A tyrosine sits on a helix of our target, a bacterial DUF6855 domain-containing protein, with leucines and glutamates for neighbours. Its ring offers a broad face to pack against, and its hydroxyl can form hydrogen bonds.

The target: MIQKLYTPSKRKTFHFGFSLDDEFITITTEKGYEHQYLKRALEDLYLWLWEEKQGGWVFLGSTGEENTPQPETVEAWARAKENPIGGFYGITAGRKGRFSSYIPSILEFQGFAEIENKSQNIRMRALSA

The starting nanobody: QVQLVESGGGLVQAGGSLRLSCVVSGSTFSIFMSGWYRQAPGKQRELVAAIVGDRVLKYVDSVKGRFTISKDNAKKTVYLQMNSLKPEDTADYFCNLILQRYGREDVWGQGTQVTVSS

Computed backbone of the complex, before any changes:
């Protein structure tokens, strides 16, 4: 089953699905580009937001893999040495970044997170399970 | 189609121990969260313990230090080790899974009764 969602900005849509081996999230953009992220990111991001950020608000900071994300953002965490896998959750060459353009919307869709889009800087927080 | 089968409940004296098991069967699935809930007569169902990914998310305060949630992915089983049982732990205990099959799917077991006598 493939699910269509809006990006956190609400300006674009994407489809997501899980790979047959249940190891990856496949994102297909409106233009047909494909991104893949490790599926464990949903659990790891939730735990980071809930436990390390104590359910507080965290800015998304979406940017491409060649750009340095702002510190303390979801994008920065998603490629940080200190995260549970020690690096990028994205695995598609040339498209390892932009984690925070897609994964937060999946957590929100599943009811584990809330996205706030009231300013130039979009942020999210974990909700109690 | 995912199914949960709980076992391990029963009658036990205060101070005793029980180990609840929740065996997961069915088609391919991805588990986001595993949990044990309980419901005593006339009370609302409450979360006892939960795991997200490979980490324990929480225990309700009344069971901390006495209960341990764990899982065995190879056996597709979620456990609740219940030590130092008290009469107030008497309840129906339910296993719950939250699956990520594109959207969210909550799956519940039928429950197993735990009765702790004085």
């Amino acid at each position: 089953m493939i699910q269509k969602l809006y990006t956190p900005s609400k300006r674009k849509t994407f489809h997501f699905g899980f790979s047959l081996d249940d190891e990856f999230i496949t994102i297909t953009t409106e233009k047909g580009y494909e991104h893949q992220y490790l599926k464990r990111a949903l659990e790891d991001l939730y735990l980071w937001l809930w436990e390390e950020k104590q359910g507080g608000w965290v800015f998304l900071g979406s940017t491409g893999e060649e750009n340095t994300p702002q510190p303390e953002t979801v994008e920065a965490w998603a490629r940080a040495k200190e995260n549970p896998i020690g690096g990028f959750y994205g695995i598609t060459a040339g498209r390892k970044g932009r984690f925070s353009s897609y994964i937060p919307s999946i957590l929100e869709f599943q009811g584990f997170a809330e996205i706030e889009n009231k300013s130039q800087n979009i942020r999210m927080r974990a909700l109690s399970a | 189609q995912v199914q949960l089968v709980e076992s391990g409940g029963g009658l036990v004296q205060a101070g005793g121990s029980l180990r609840l098991s929740c065996v997961v069967s069915g088609s391919t699935f991805s588990i986001f969260m595993s949990g044990w809930y309980r419901q005593a007569p006339g009370k609302q169902r409450e979360l006892v313990a939960a795991i997200v990914g490979d980490r324990v998310l929480k225990y309700v305060d009344s069971v901390k230090g006495r209960f341990t949630i764990s899982k065995d992915n190879a056996k597709k089983t979620v456990y609740l080790q219940m030590n130092s049982l008290k009469p107030e732990d008497t309840a129906d205990y339910f296993c719950n899974l939250i699956l990520q099959r594109y959207g969210r799917e909550d799956v519940w077991g039928q429950g197993t009764q735990v009765t702790v006598s004085s």

Numbering runs sequentially along each chain, not by an antibody scheme, and that tyrosine is target Y46. Every structure and outcome here comes from computational prediction and assessment of the interface, not from measurement.

At the start, the binder's CDR1 and CDR2 loops meet the Y46 helix, while CDR3 reaches target M1, Q110 and F112. Each mutant alters the binder and is compared with the running best, initially the starting design.

The first mutant, F32→V with V52→R, gives a large predicted loss. Binder F32 and V52 both lie against target E43 and Y46, and without them the model cannot place the nanobody reliably. A lost ring or a crowded arginine could be responsible.

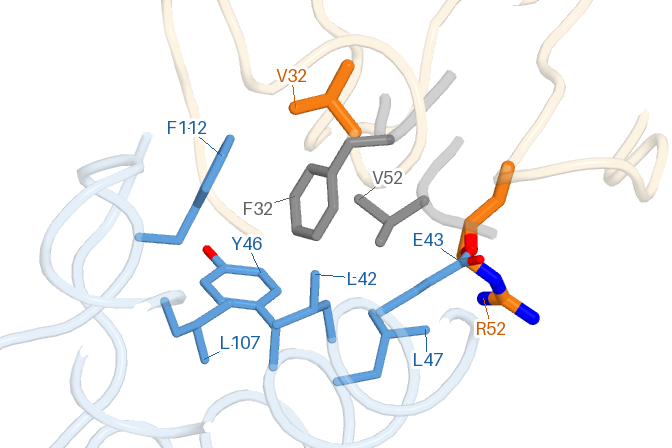
Binder F32→V and V52→R near target E43, Y46 and F112, with old side chains gray, new ones orange and target residues blue. The close-ups each come from a single predicted structure, whose polar contacts are dashed; the discussion ignores those that don't recur across predictions.

With V52→S, L57→Q and Y102→M, predicted affinity decreases sharply. Binder V52 and L57 originally touch target Y46, and Y102 touches target M1. The mutant has no dependable pose, perhaps because polar side chains cover the helix poorly.

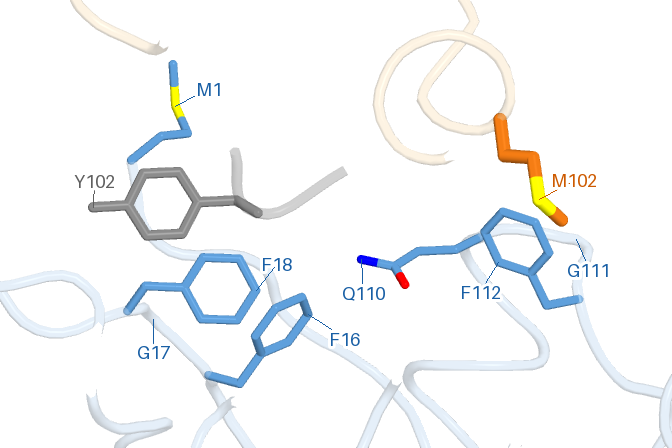
Binder Y102→M, overlaid on the earlier pose, near target M1, F16 and F18.

Combining M33→S, S34→N and R101→G brings a large predicted loss. Beforehand, binder M33 rests on target A129, R101 grazes target F18, and S34 has no steady partner. These sparse contacts do not explain why the binding mode becomes uncertain.

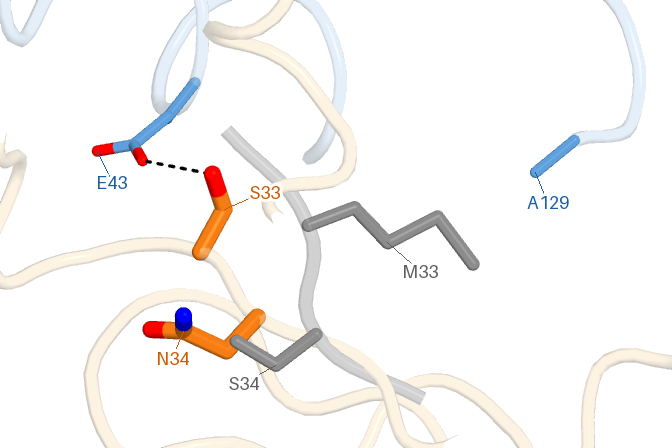
Binder M33→S and S34→N with target E43 and A129.

The mutant carrying V52→R and G53→R is predicted to bind far more weakly. Nearby target E43 might seem to invite a positive charge, but no convincing complex emerges. Two long arginines may not fit where a valine and a glycine sit.

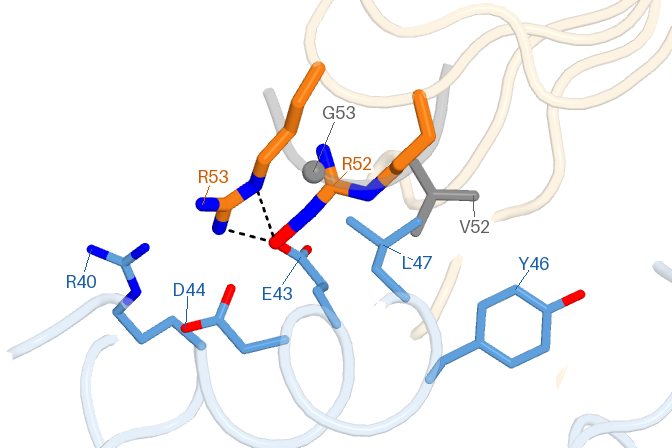
Binder V52→R and G53→R beside target E43, D44, Y46 and L47.

Next come L57→Y and E105→T, and predicted affinity increases sharply. Where leucine only packs against target Y46, binder Y57 also hydrogen-bonds to it, reaches target W50 and A129, and hydrogen-bonds to the A129 backbone. Elsewhere, binder Q100 gains a hydrogen bond to target K39. Position 105 has no steady contact before or after, so the tyrosine, with its ring and polar tip, is the likelier cause. Both mutations enter the running best.

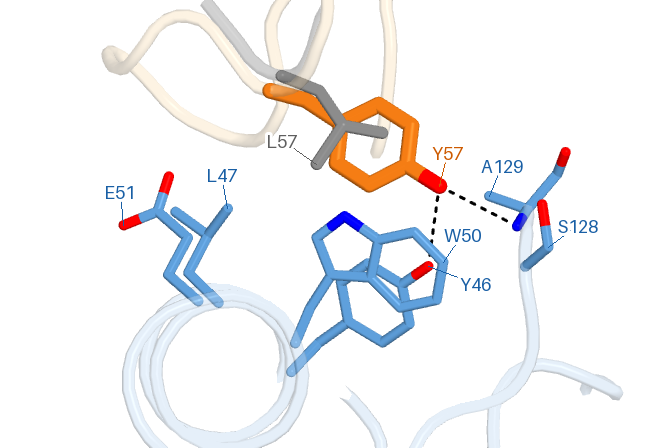
Binder L57→Y among target Y46, W50 and A129.

Pairing Y57→V with Y102→D produces a large predicted loss, with no trustworthy pose. Valine lacks the reach and hydroxyl that binder Y57 uses at target Y46, while aspartate would put a charge beside the greasy side chain of target M1. Either could hurt.

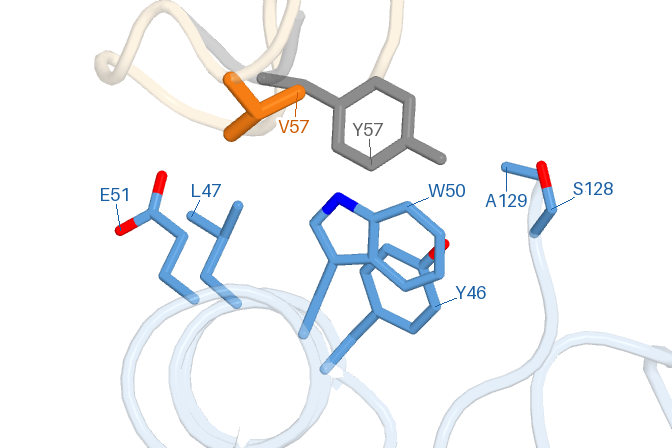
Binder Y57→V, overlaid on the earlier pose, near target Y46, W50 and A129.

With F32→Q alone, the modelled interface deteriorates severely. The binder's phenylalanine nestles among target E43, Y46 and F112, whereas the glutamine mutant cannot be placed with confidence. This partly aromatic patch appears to prefer a nonpolar ring to a flexible amide.

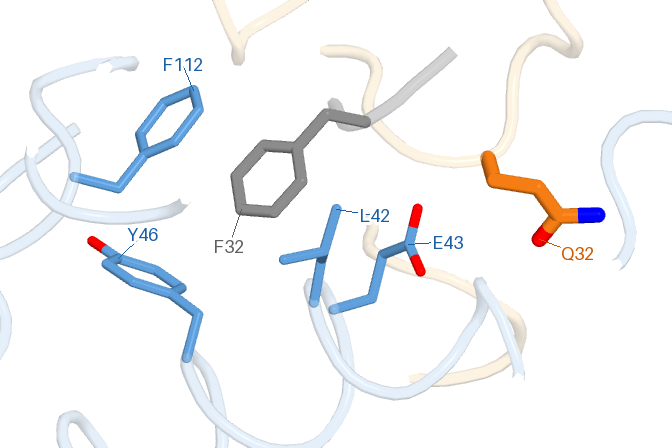
Binder F32→Q, overlaid on the earlier pose, among target L42, E43, Y46 and F112.

V56→G plus Y102→W is predicted to bind much more weakly. Despite its size, tryptophan still packs only against target M1. Around the new glycine, contacts shift: binder L47 and K58 meet target W50, while binder R55 loses target L47 and its salt bridge to target E51, ending up near the like-charged target R40. A more flexible CDR2 may be to blame.

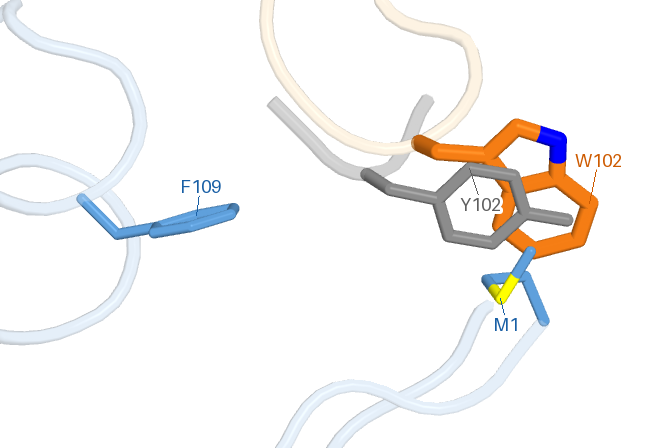
Binder Y102→W with target M1 and F109.

Predicted affinity decreases steeply with S30→V and V56→N, and the pose becomes uncertain. Binder S30 hydrogen-bonds to target D22, and valine has no hydroxyl to offer. Binder V56 only brushes target E51, though its replacement may matter too.

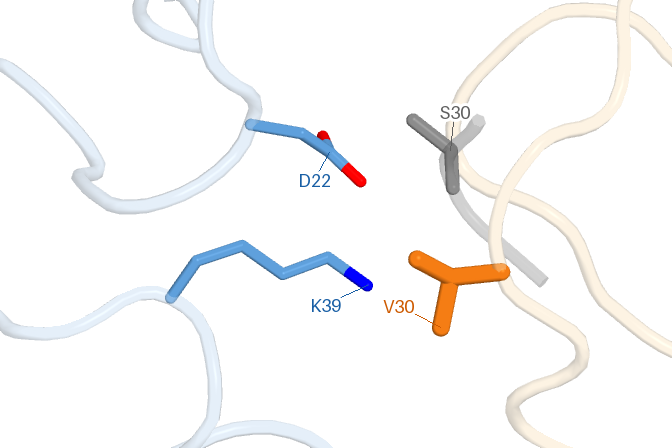
Binder S30→V, overlaid on the earlier pose, beside target D22 and K39.

The single mutation Y102→L yields a predicted gain. Tyrosine packs only against target M1, but leucine also reaches target I2, Q3, F16, G17 and F18, and makes a backbone hydrogen bond with target Q110. The compact, branched side chain seems to settle where the larger rings of tyrosine and tryptophan do not. Although binder Q100 loses its bond to target K39, this becomes the running best.

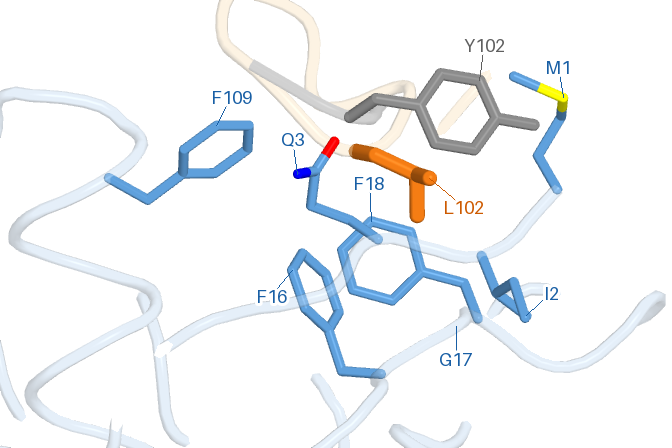
Binder Y102→L among target M1, I2, Q3, F16, G17 and F18.

With S30→G, V52→I and I98→V together, the modelled interface improves. Binder G30 keeps the backbone hydrogen bond to target D22 but no longer leans on target K39. Binder I52 still covers target E43, Y46 and L47, and V98 stays on target F112. Isoleucine may fill its space better, but the contacts do not single out a cause. All three carry forward.

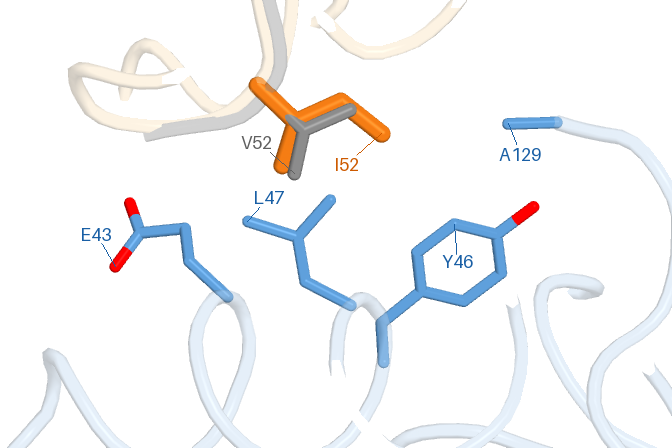
Binder V52→I beside target E43, Y46 and L47.

A mutant with I52→N, G53→K and R104→L shows a large predicted loss and finds no reliable placement. It makes the binder's contact with target Y46 and L47 polar, adds bulk next door, and removes the arginine lying against target F112. These effects cannot be separated.

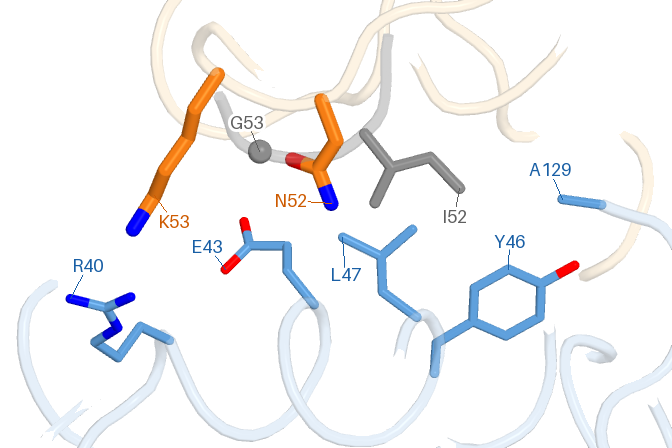
Binder I52→N and G53→K, overlaid on the earlier pose, near target E43, Y46 and L47.

V98→I, a reversion, comes with Q100→I, and the pair is predicted to bind more tightly. Binder position 98 remains on target F112. Position 100 gives up target F18 and L42 and its hydrogen bond to target Q110, packing instead against K39, Q110 and F112. Binder F29, F32 and Y57 pick up target L20, L42 and L47 respectively, while binder M33 leaves target A129. The added nonpolar packing plausibly outweighs the lost bond, and both mutations join the running best.

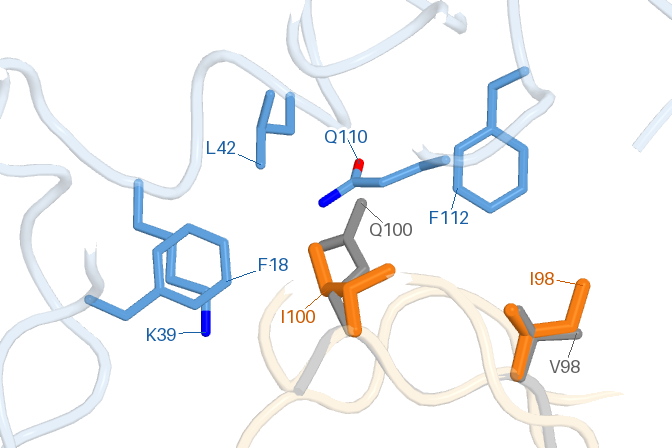
Binder V98→I and Q100→I near target K39, Q110 and F112.

After R55→K, K58→E and R104→Y, predicted affinity decreases greatly. The binder's arginines originally lie against target L47 and F112, and its K58 skims target S128. With no credible new pose, it is unclear whether lost packing or the charge reversal matters more.

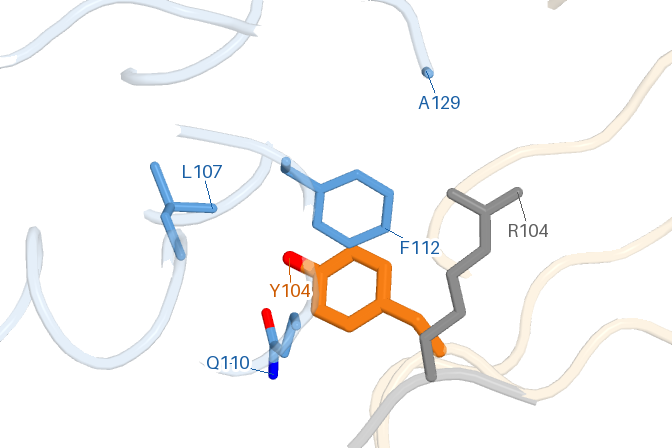
Binder R104→Y, overlaid on the earlier pose, near target Q110 and F112.

Restoring two starting residues through Y57→L and L102→Y causes a large predicted loss. Binder L57 only grazes target L47 and E51, without the tyrosine's hydrogen bonds, and Y102 retreats to target M1 alone. Binder I100 also loses target K39. This fits the earlier behaviour of both positions.

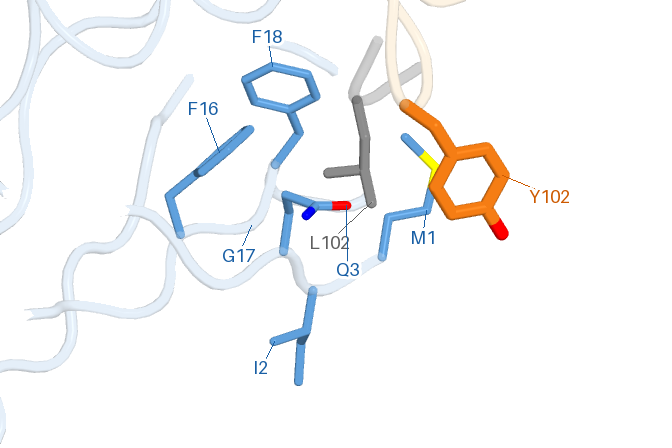
Binder L102→Y with target M1, I2, F16 and F18.

With F29→L and R55→Y, the modelled interface deteriorates badly. Binder F29 covers target F18, L20 and D22, but leucine hardly reaches D22. Binder Y55 trades target L47 for packing and a hydrogen bond with target R40. Other contacts appear, including a salt bridge from binder K58 to target E51, yet binder G30 loses its bond to target D22 and binder Y57 leaves target Y46. The new contacts apparently fail to repay those losses.

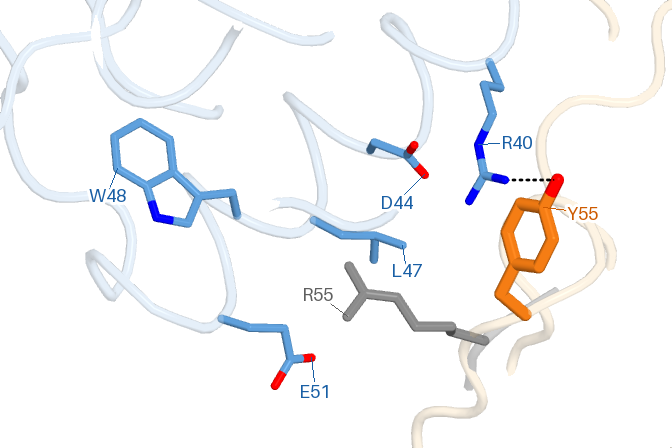
Binder R55→Y near target R40, L47 and E51.

The best design overall is therefore the one reached with V98→I and Q100→I. It differs from the start by S30→G, V52→I, L57→Y, Q100→I, Y102→L and E105→T, has a confidently modelled interface, and is predicted to bind far more tightly.

Its sequence: QVQLVESGGGLVQAGGSLRLSCVVSGSTFGIFMSGWYRQAPGKQRELVAAIIGDRVYKYVDSVKGRFTISKDNAKKTVYLQMNSLKPEDTADYFCNLILIRLGRTDVWGQGTQVTVSS

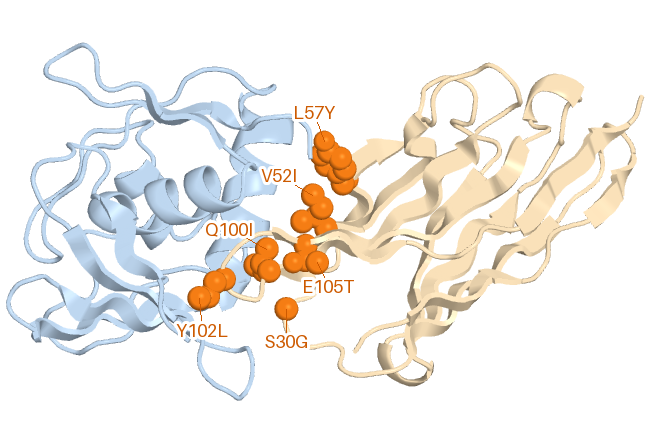
The final complex, with the target pale blue, the binder pale orange and side chains that differ from the start as orange spheres.

For this target, the predictions favor well-fitted nonpolar packing with selective hydrogen bonds. Around target Y46, that means phenylalanine at binder position 32, a branched hydrophobic residue at 52 and tyrosine at 57. In CDR3, they favor leucine at 102 against target M1, I2, F16 and F18, and isoleucines at 98 and 100 against target F112. Binder F29, the backbone bond at 30 and the arginines at 55 and 104 complete the interface, though none is tested alone.

The clearest things to avoid are a polar amide at binder position 32 and a large ring at 102. Combined mutants also argue, less directly, against polar or charged residues at 52, long side chains at 53 and giving up the tyrosine at 57.